The target, an AraC-type DNA-binding protein from Eubacteriales: MLLRFHENDIESILTKDSTGNSVTEILNYLNRHYQSVTLREAAKHFGYSTSHFSTLIKESTGRTFLQIIRDIKLNQACHALRETSLSNLAICELVGYESPEHFMRTFKKTYGMTPGEYRKKNRE

The starting design, a minibinder of 86 residues: DERKEKFVEQIEAIIEEVAKDGLSESILFSIEDELNDVGEEEHQQEVFPPGSKVPVEFEVKGKKYLMVLSFAPNEVYISEPELLEQ

The two are predicted to dock like this:
């Protein structure tokens, strides 16, 4: 469980919906499959239509499916930057980005610095 | 098909508004951020399946550009804009 939530999000995670699935179970699934899981695959796995699944996720977490996946990929990239000497390209591939340019833009937008700058600040 | 055209028109309008003052790496980030927001609706409807590449044209400061949108299983990203007609 690598994704962090606000206090209200935690309360939502502990509440099961009418189908018996909890947001926690959904987020654990996304954390295990984040590199390539589609909205359709995730919805099908839990027995929802894609529309219902998308709405459930947005209402429960305040984020879209794609935003949650982005958050997971970037958190995993930060972990790799701190814990390994993998190149930016290798990390991009590891976390499931198809485009190094998109990875670099998204990382910089989210953290205010490049992956290389992040590694320097968190070197140990 | 009509859904594809509507989506492309929406995207072109967003790109032209975000890039009205020019194209920089910061603006390219903003375009991708907006595309991922609107791409969630596309993913719900499966209009552009994974692997799709969608060319879009837009105009910034009187110059026309071509950009290719790529729809991956769980992300949307862009190519570097290519200047058309120098």
């Amino acid at each position: 469980m690598l994704l962090r939530f606000h206090e209200n999000d935690i309360e939502s995670i502990l509440t099961k919906d009418s189908t018996g699935n909890s947001v926690t179970e959904i987020l654990n699934y996304l954390n295990r499959h984040y590199q390539s899981v589609t909205l359709r695959e995730a919805a099908k796995h839990f027995g929802y239509s894609t529309s219902h699944f998308s709405t459930l996720i947005k209402e429960s977490t305040g984020r879209t499916f794609l935003q949650i996946i982005r958050d997971i990929k970037l958190n995993q990239a930060c972990h790799a930057l701190r814990e390994t000497s993998l190149s930016n390209l290798a990390i991009c591939e590891l976390v499931g980005y198809e485009s190094p340019e998109h990875f670099m833009r998204t990382f910089k937008k989210t953290y205010g610095m490049t992956p290389g700058e992040y590694r320097k600040k968190n070197r140990e | 098909d009509e859904r594809k055209e509507k989506f492309v028109e929406q995207i072109e309008a967003i790109i032209e508004e975000v890039a009205k003052d020019g194209l920089s790496e910061s603006i390219l980030f903003s375009i991708e951020d907006e595309l991922n927001d609107v791409g969630e609706e596309e993913h719900q409807q499966e209009v552009f399946p994974p692997g799709s590449k969608v060319p879009v044209e837009f105009e910034v400061k009187g110059k026309k550009y071509l950009m290719v949108l790529s729809f991956a299983p769980n992300e949307v990203y862009i190519s570097e804009p290519e200047l058309l007609e120098q």

The site on the target combined basic side chains (Lys58, Arg70, Lys73, Arg105, Lys109), a nonpolar patch around Leu66, and exposed loops around Ser36 and Glu98, the latter leading to His102. The binder approached mainly with its second helix, its third strand and neighbouring loops. All structures and binding outcomes here were predicted, and none rested on an experiment.

The first mutant carried E34Y and N36Y in the second helix, where Glu34 had no steady partner and Asn36 grazed target Leu66 and His102. The pair was predicted to boost binding and became the reference, the design on which further mutants were built and judged. Tyr36 lay against target Leu66, Gln67 and Arg70, its backbone hydrogen-bonded to Thr64. Tyr34 found no partner, so the broad ring at 36 was the likelier contributor.

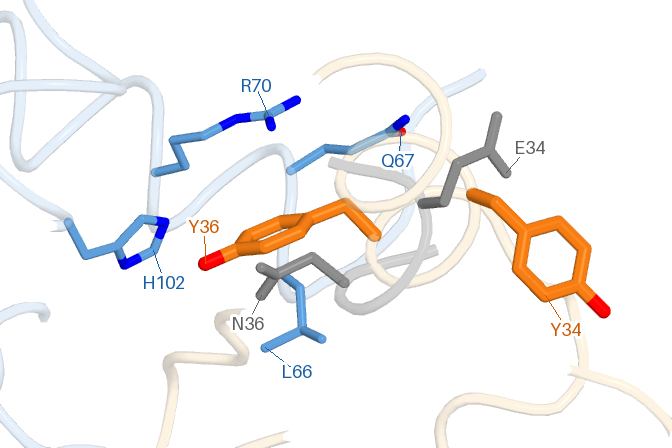
N36Y and E34Y with target Leu66, Gln67, Arg70 and His102; old side chains are gray, new ones orange and target residues blue. Each close-up shows one of several predicted models, with close polar atoms joined by dashes; the description keeps to bonds found in a majority of the models.

F29P replaced a ring resting on target Arg105 and Lys109, while E42Y changed a third-helix residue with no regular contact. The modelled interaction stayed about the same, and the reference was kept. Pro29 touched the same two residues and Tyr42 none, suggesting that this contact did not require an aromatic ring.

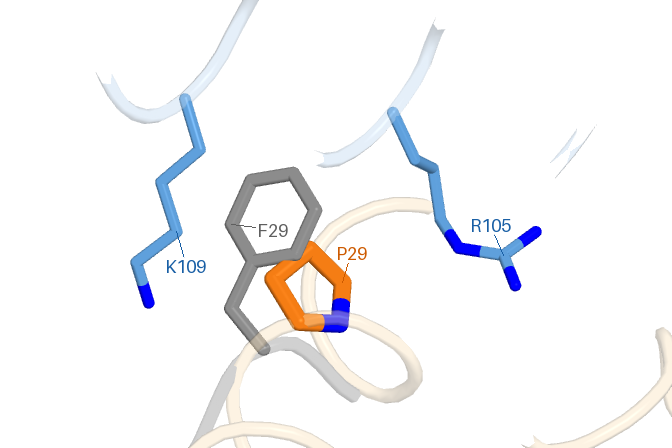
F29P beside target Arg105 and Lys109.

Y36H altered the ring covering target Leu66, Gln67 and Arg70, and V76P a third-strand residue that brushed target Leu66 and His102. Predicted binding diminished. His36 kept Leu66 and Arg70 but lost Gln67 and the bond to target Thor64, while Pro76 leaned on Leu66. The smaller ring may have covered too little, or proline may have disturbed the strand.

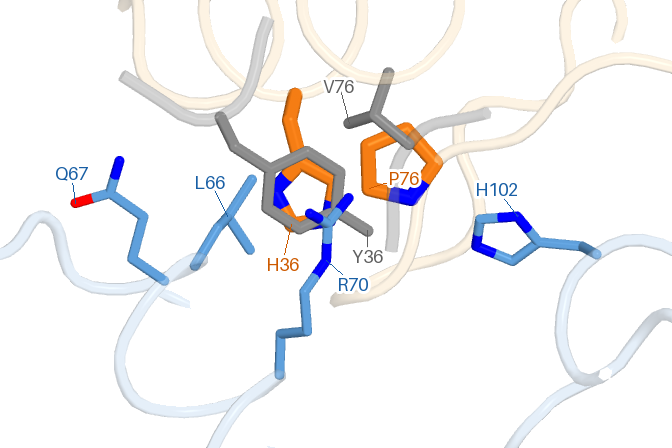
Y36H and V76P with target Leu66, Gln67, Arg70 and His102.

F29R and E32Q replaced the phenylalanine on target Arg105 and Lys109 and the glutamate salt-bridged to Arg105. The modelled interaction became far weaker, and no reliable binding arrangement emerged. Adding a positive charge and removing a negative one probably suited this basic patch poorly.

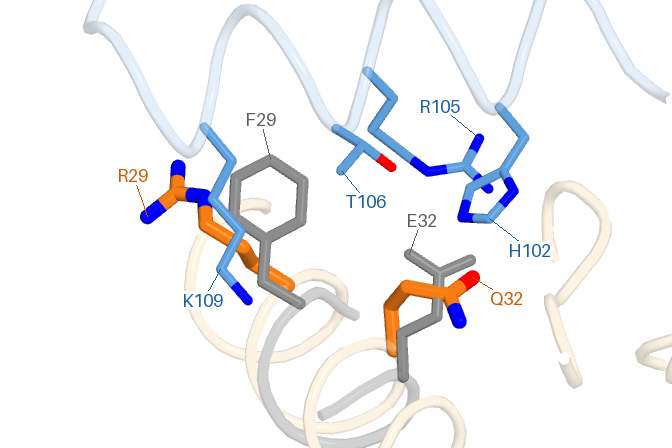
F29R and E32Q, overlaid on the reference pose, with target His102, Arg105, Thr106 and Lys109.

I31L changed a residue without steady target contact, and Y36N removed the tyrosine from target Leu66, Gln67 and Arg70. Together they were predicted to diminish binding. Leu31 made no contact, and Asn36 only skimmed the surface. Since Tyr34 was still present, this supported a role for Tyr36, although I31L could not be discounted.

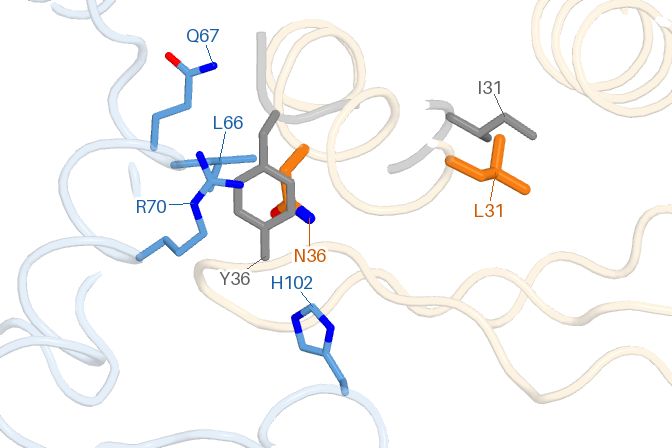
Y36N and I31L with target Leu66, Gln67, Arg70 and His102.

Next came E41K and Q45A. Loop residue Glu41 had grazed target Ser54, while Gln45, in the third helix, had touched target Leu39 and hydrogen-bonded to its backbone. The computed interaction weakened. Neither new residue held on to the target; the missing glutamine amide offered one explanation, the added positive charge another.

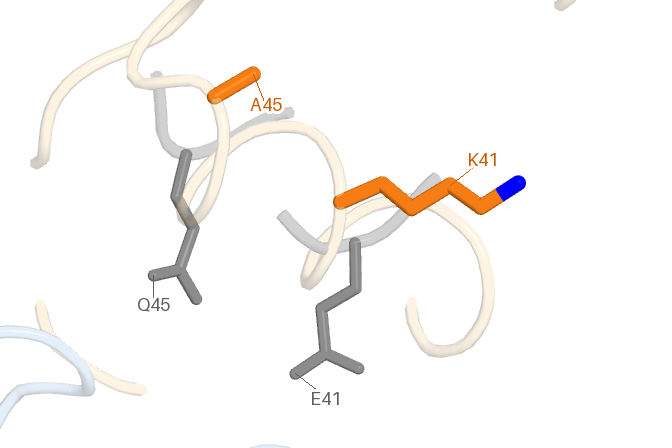
Q45A and E41K, with the old binder overlaid on the new pose and no target residue near enough to draw.

Y36E exchanged the ring on the target's Leu66 patch for an acid. E75W replaced a strand glutamate that touched target Tyr97 and hydrogen-bonded to His102 and the Glu98 backbone. Predicted binding diminished sharply, leaving no trustworthy pose. Nonpolar cover at one spot and polar bonds at another had presumably been lost together.

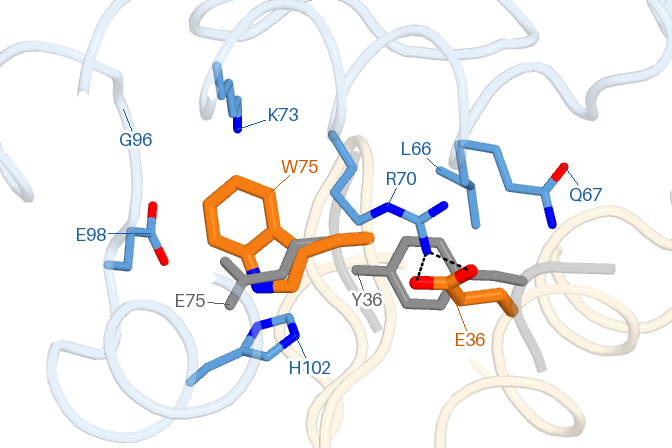
E75W and Y36E with target residues including Leu66, Arg70, Glu98 and His102.

E32M replaced the acid paired with target Arg105, and E46R one that, in this reference, only brushed target Arg40 and Thr50. The modelled interaction got much weaker. Met32 scarcely reached target His102, and Arg46 had no partner. Methionine could not form the salt bridge, a likely cost, and the bridge from binder Asp33 to target Arg70 also disappeared.

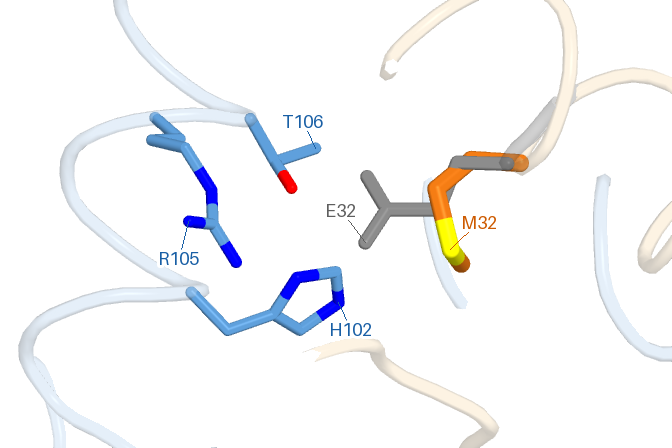
E32M with target His102, Arg105 and Thr106.

E32K reversed the charge facing target Arg105, while Y77E replaced a strand tyrosine that hydrogen-bonded to target Glu98 and rested on Ser99 and His102. A large loss of binding was predicted, and the binder could not be placed with confidence. Repulsion was plausible at both positions, with lysine facing arginine and glutamate facing glutamate.

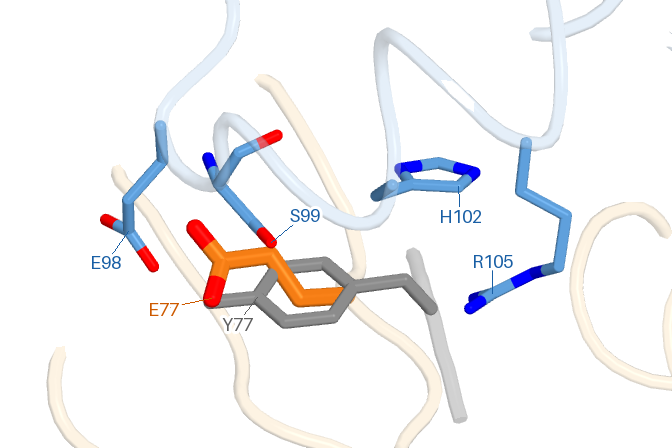
Y77E, overlaid on the reference pose, with target Glu98, Ser99, His102 and Arg105.

F29Y added a hydroxyl to the ring on target Arg105 and Lys109, and E40Y replaced a loop residue with no steady contact in the reference. The modelled interaction got stronger, and this mutant became the new reference. Tyr29 additionally reached target Thr106, Tyr40 settled on target Leu66, and binder Glu25 and Leu28 regained their starting contacts with Arg105. Wider packing by either ring could have been responsible.

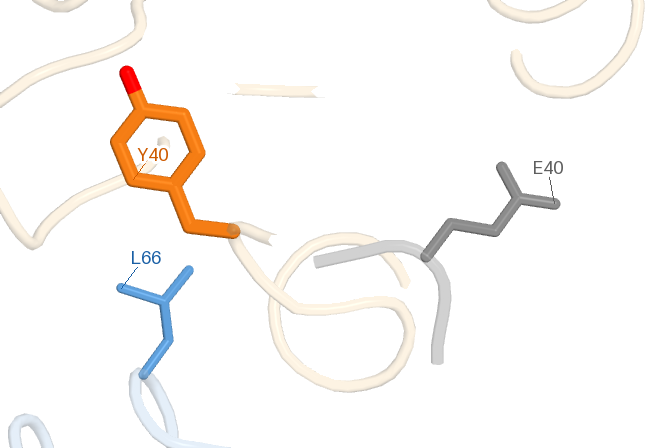
E40Y beside target Leu66, with the old binder overlaid on the new pose.

Y40E took that tyrosine off target Leu66, accompanied by S79T at a loop position with no partner. The pair was predicted to diminish binding. Thr79 remained free, yet Glu40 touched target Thr64, Phe65 and Leu66 and bonded to the Leu66 backbone. These contacts did not explain the decline, though binder Glu42 lost a hydrogen bond to the target's Ser51 backbone.

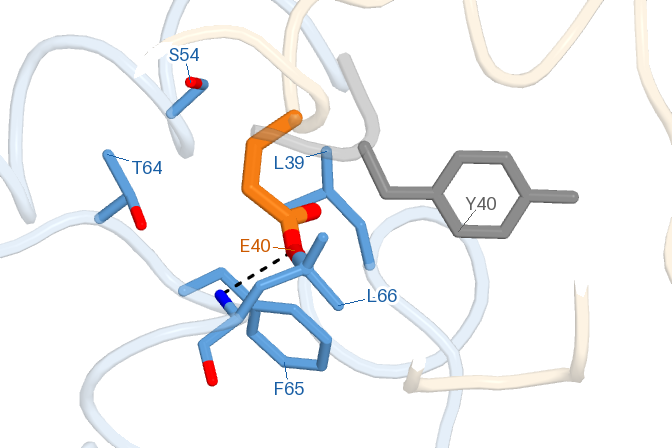
Y40E with target Leu39, Ser54, Thr64, Phe65 and Leu66.

P73E and N74R altered the loop before the third strand. Pro73 had skimmed the target's Ser36 loop, while Asn74 had hydrogen-bonded to target Lys73 and the backbones of Tyr34 and Val37. Computed binding fell steeply. Glu73 touched target Thr38, and Arg74 still found backbone partners but brought its positive charge near Lys73. That repulsion, or the loss of proline's rigidity, may have outweighed the new contacts.

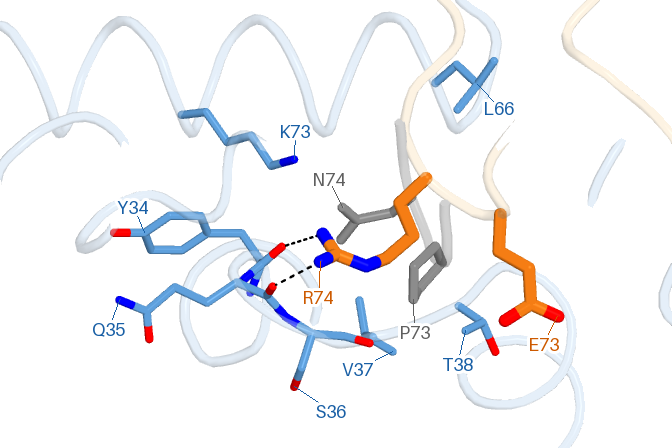
N74R and P73E with target residues including Tyr34, Ser36, Val37, Thr38 and Lys73.

S24L changed a loop residue without steady contact, and E32D shortened the acid that lay on target His102 and paired with Arg105. The modelled interaction became much weaker. Neither new side chain engaged the target, and binder Glu25 and Leu28 also let go of Arg105. Aspartate apparently fell short in this pose, though Leu24 may have played a part.

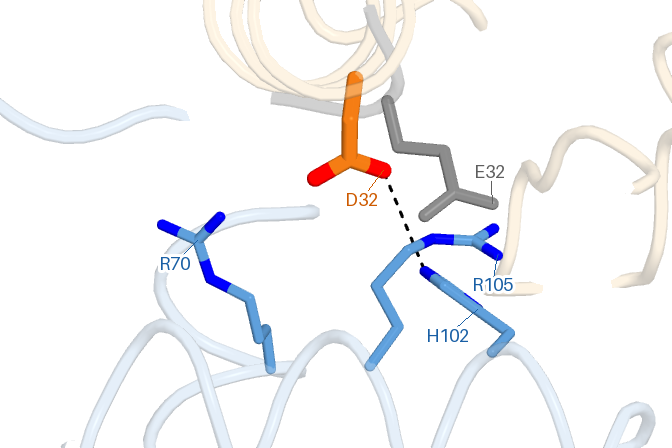
E32D with target Arg70, His102 and Arg105.

D37E lengthened the second-helix acid bridged to target Lys58, while E80N changed a loop residue then without a partner. Binding was predicted to diminish. Asn80 hydrogen-bonded to target Glu101 and Arg105, but Glu37 lost the bridge and merely grazed target Thr64 and Gln67. Keeping the charge seemed insufficient when the geometry changed.

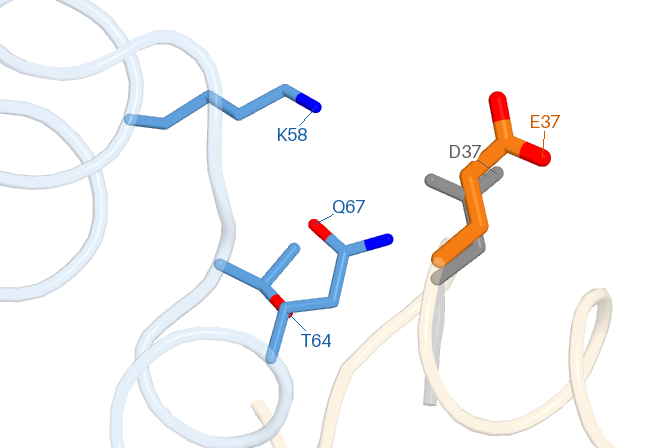
D37E with target Lys58, Thr64 and Gln67.

D37E, at the partner of target Lys58, was then combined with Q44K, at a third-helix residue unengaged in the reference. The modelled interaction again weakened. Lys44 made no steady contact, and Glu37 again missed Lys58. The shared replacement was the likely cause, although it was never tested alone.

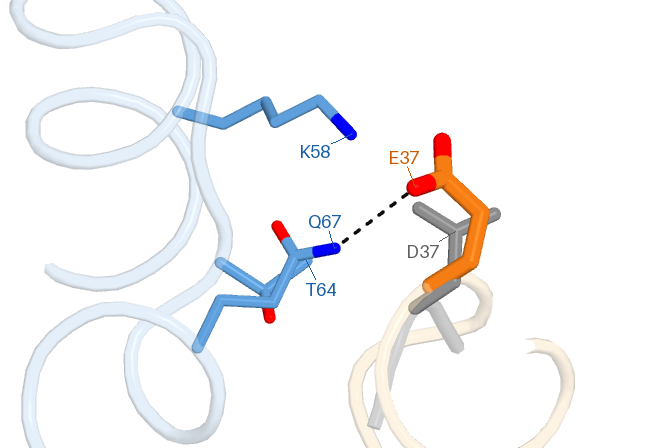
D37E beside target Lys58, Thr64 and Gln67.

E32D and Y40E together changed the acid on target His102 and Arg105 and the ring on target Leu66. Predicted binding was essentially unchanged, and the reference stood. This time Asp32 kept the Arg105 bridge, and Glu40 touched Leu66. The bridge thus seemed to matter more than which acid supplied it, and Tyr40 appeared dispensable in this setting.

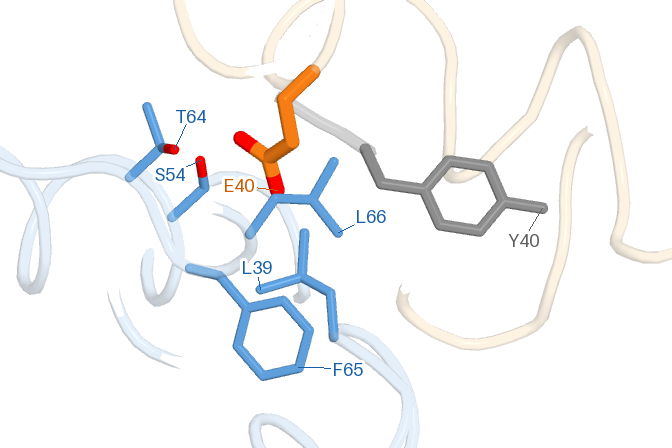
Y40E beside target Leu39, Ser54, Thr64, Phe65 and Leu66.

E32R replaced the acid paired with target Arg105, and E75L the one hydrogen-bonded to target His102 and the Glu98 backbone. The pair was predicted to diminish binding greatly, and no dependable pose was found. Arg32 probably repelled the target's arginine, while a leucine side chain could offer no hydrogen bonds.

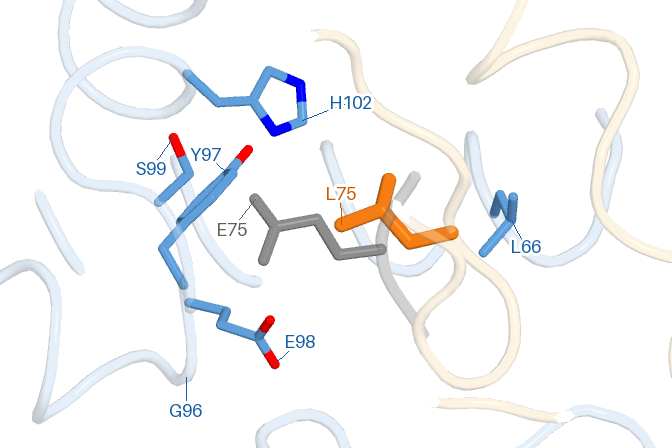
E75L, overlaid on the reference pose, with target residues including Tyr97, Glu98, Ser99 and His102.

The best design carried F29Y, E34Y, N36Y and E40Y. Its interface was modelled with confidence, and its predicted binding was far stronger than that of the starting design.

Its sequence: DERKEKFVEQIEAIIEEVAKDGLSESILYSIEDYLYDVGYEEHQQEVFPPGSKVPVEFEVKGKKYLMVLSFAPNEVYISEPELLEQ

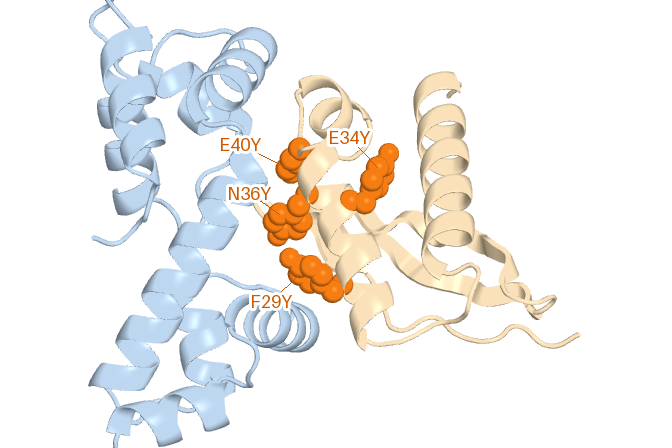
The final complex, with the target pale blue, the binder pale orange and side chains that differ from the start as orange spheres.

Overall, the predictions favored a second helix that offered acids to the target's basic residues: Glu32 and Glu25 to Arg105, Asp33 to Arg70, and the short Asp37 to Lys58. They also favored broad packing, with binder Tyr36 across target Leu66, Gln67 and Arg70. Binder Tyr29 and Tyr40 helped as a pair, though both positions tolerated alternatives in some combinations. Along the third strand and its preceding loop, the preferred side chains were hydrogen bonders, with Asn74 facing the target's Tyr34 and Val37 backbones and Lys73, and Glu75 and Tyr77 facing target Glu98 and His102.

Because replacements came in pairs, their individual effects remained inferences. On that footing, the predictions argued against a neutral or positive residue at binder position 32, a smaller residue at 36, a longer acid at 37, a nonpolar residue at 75, and like charges placed opposite target Lys73, Glu98 or Arg105.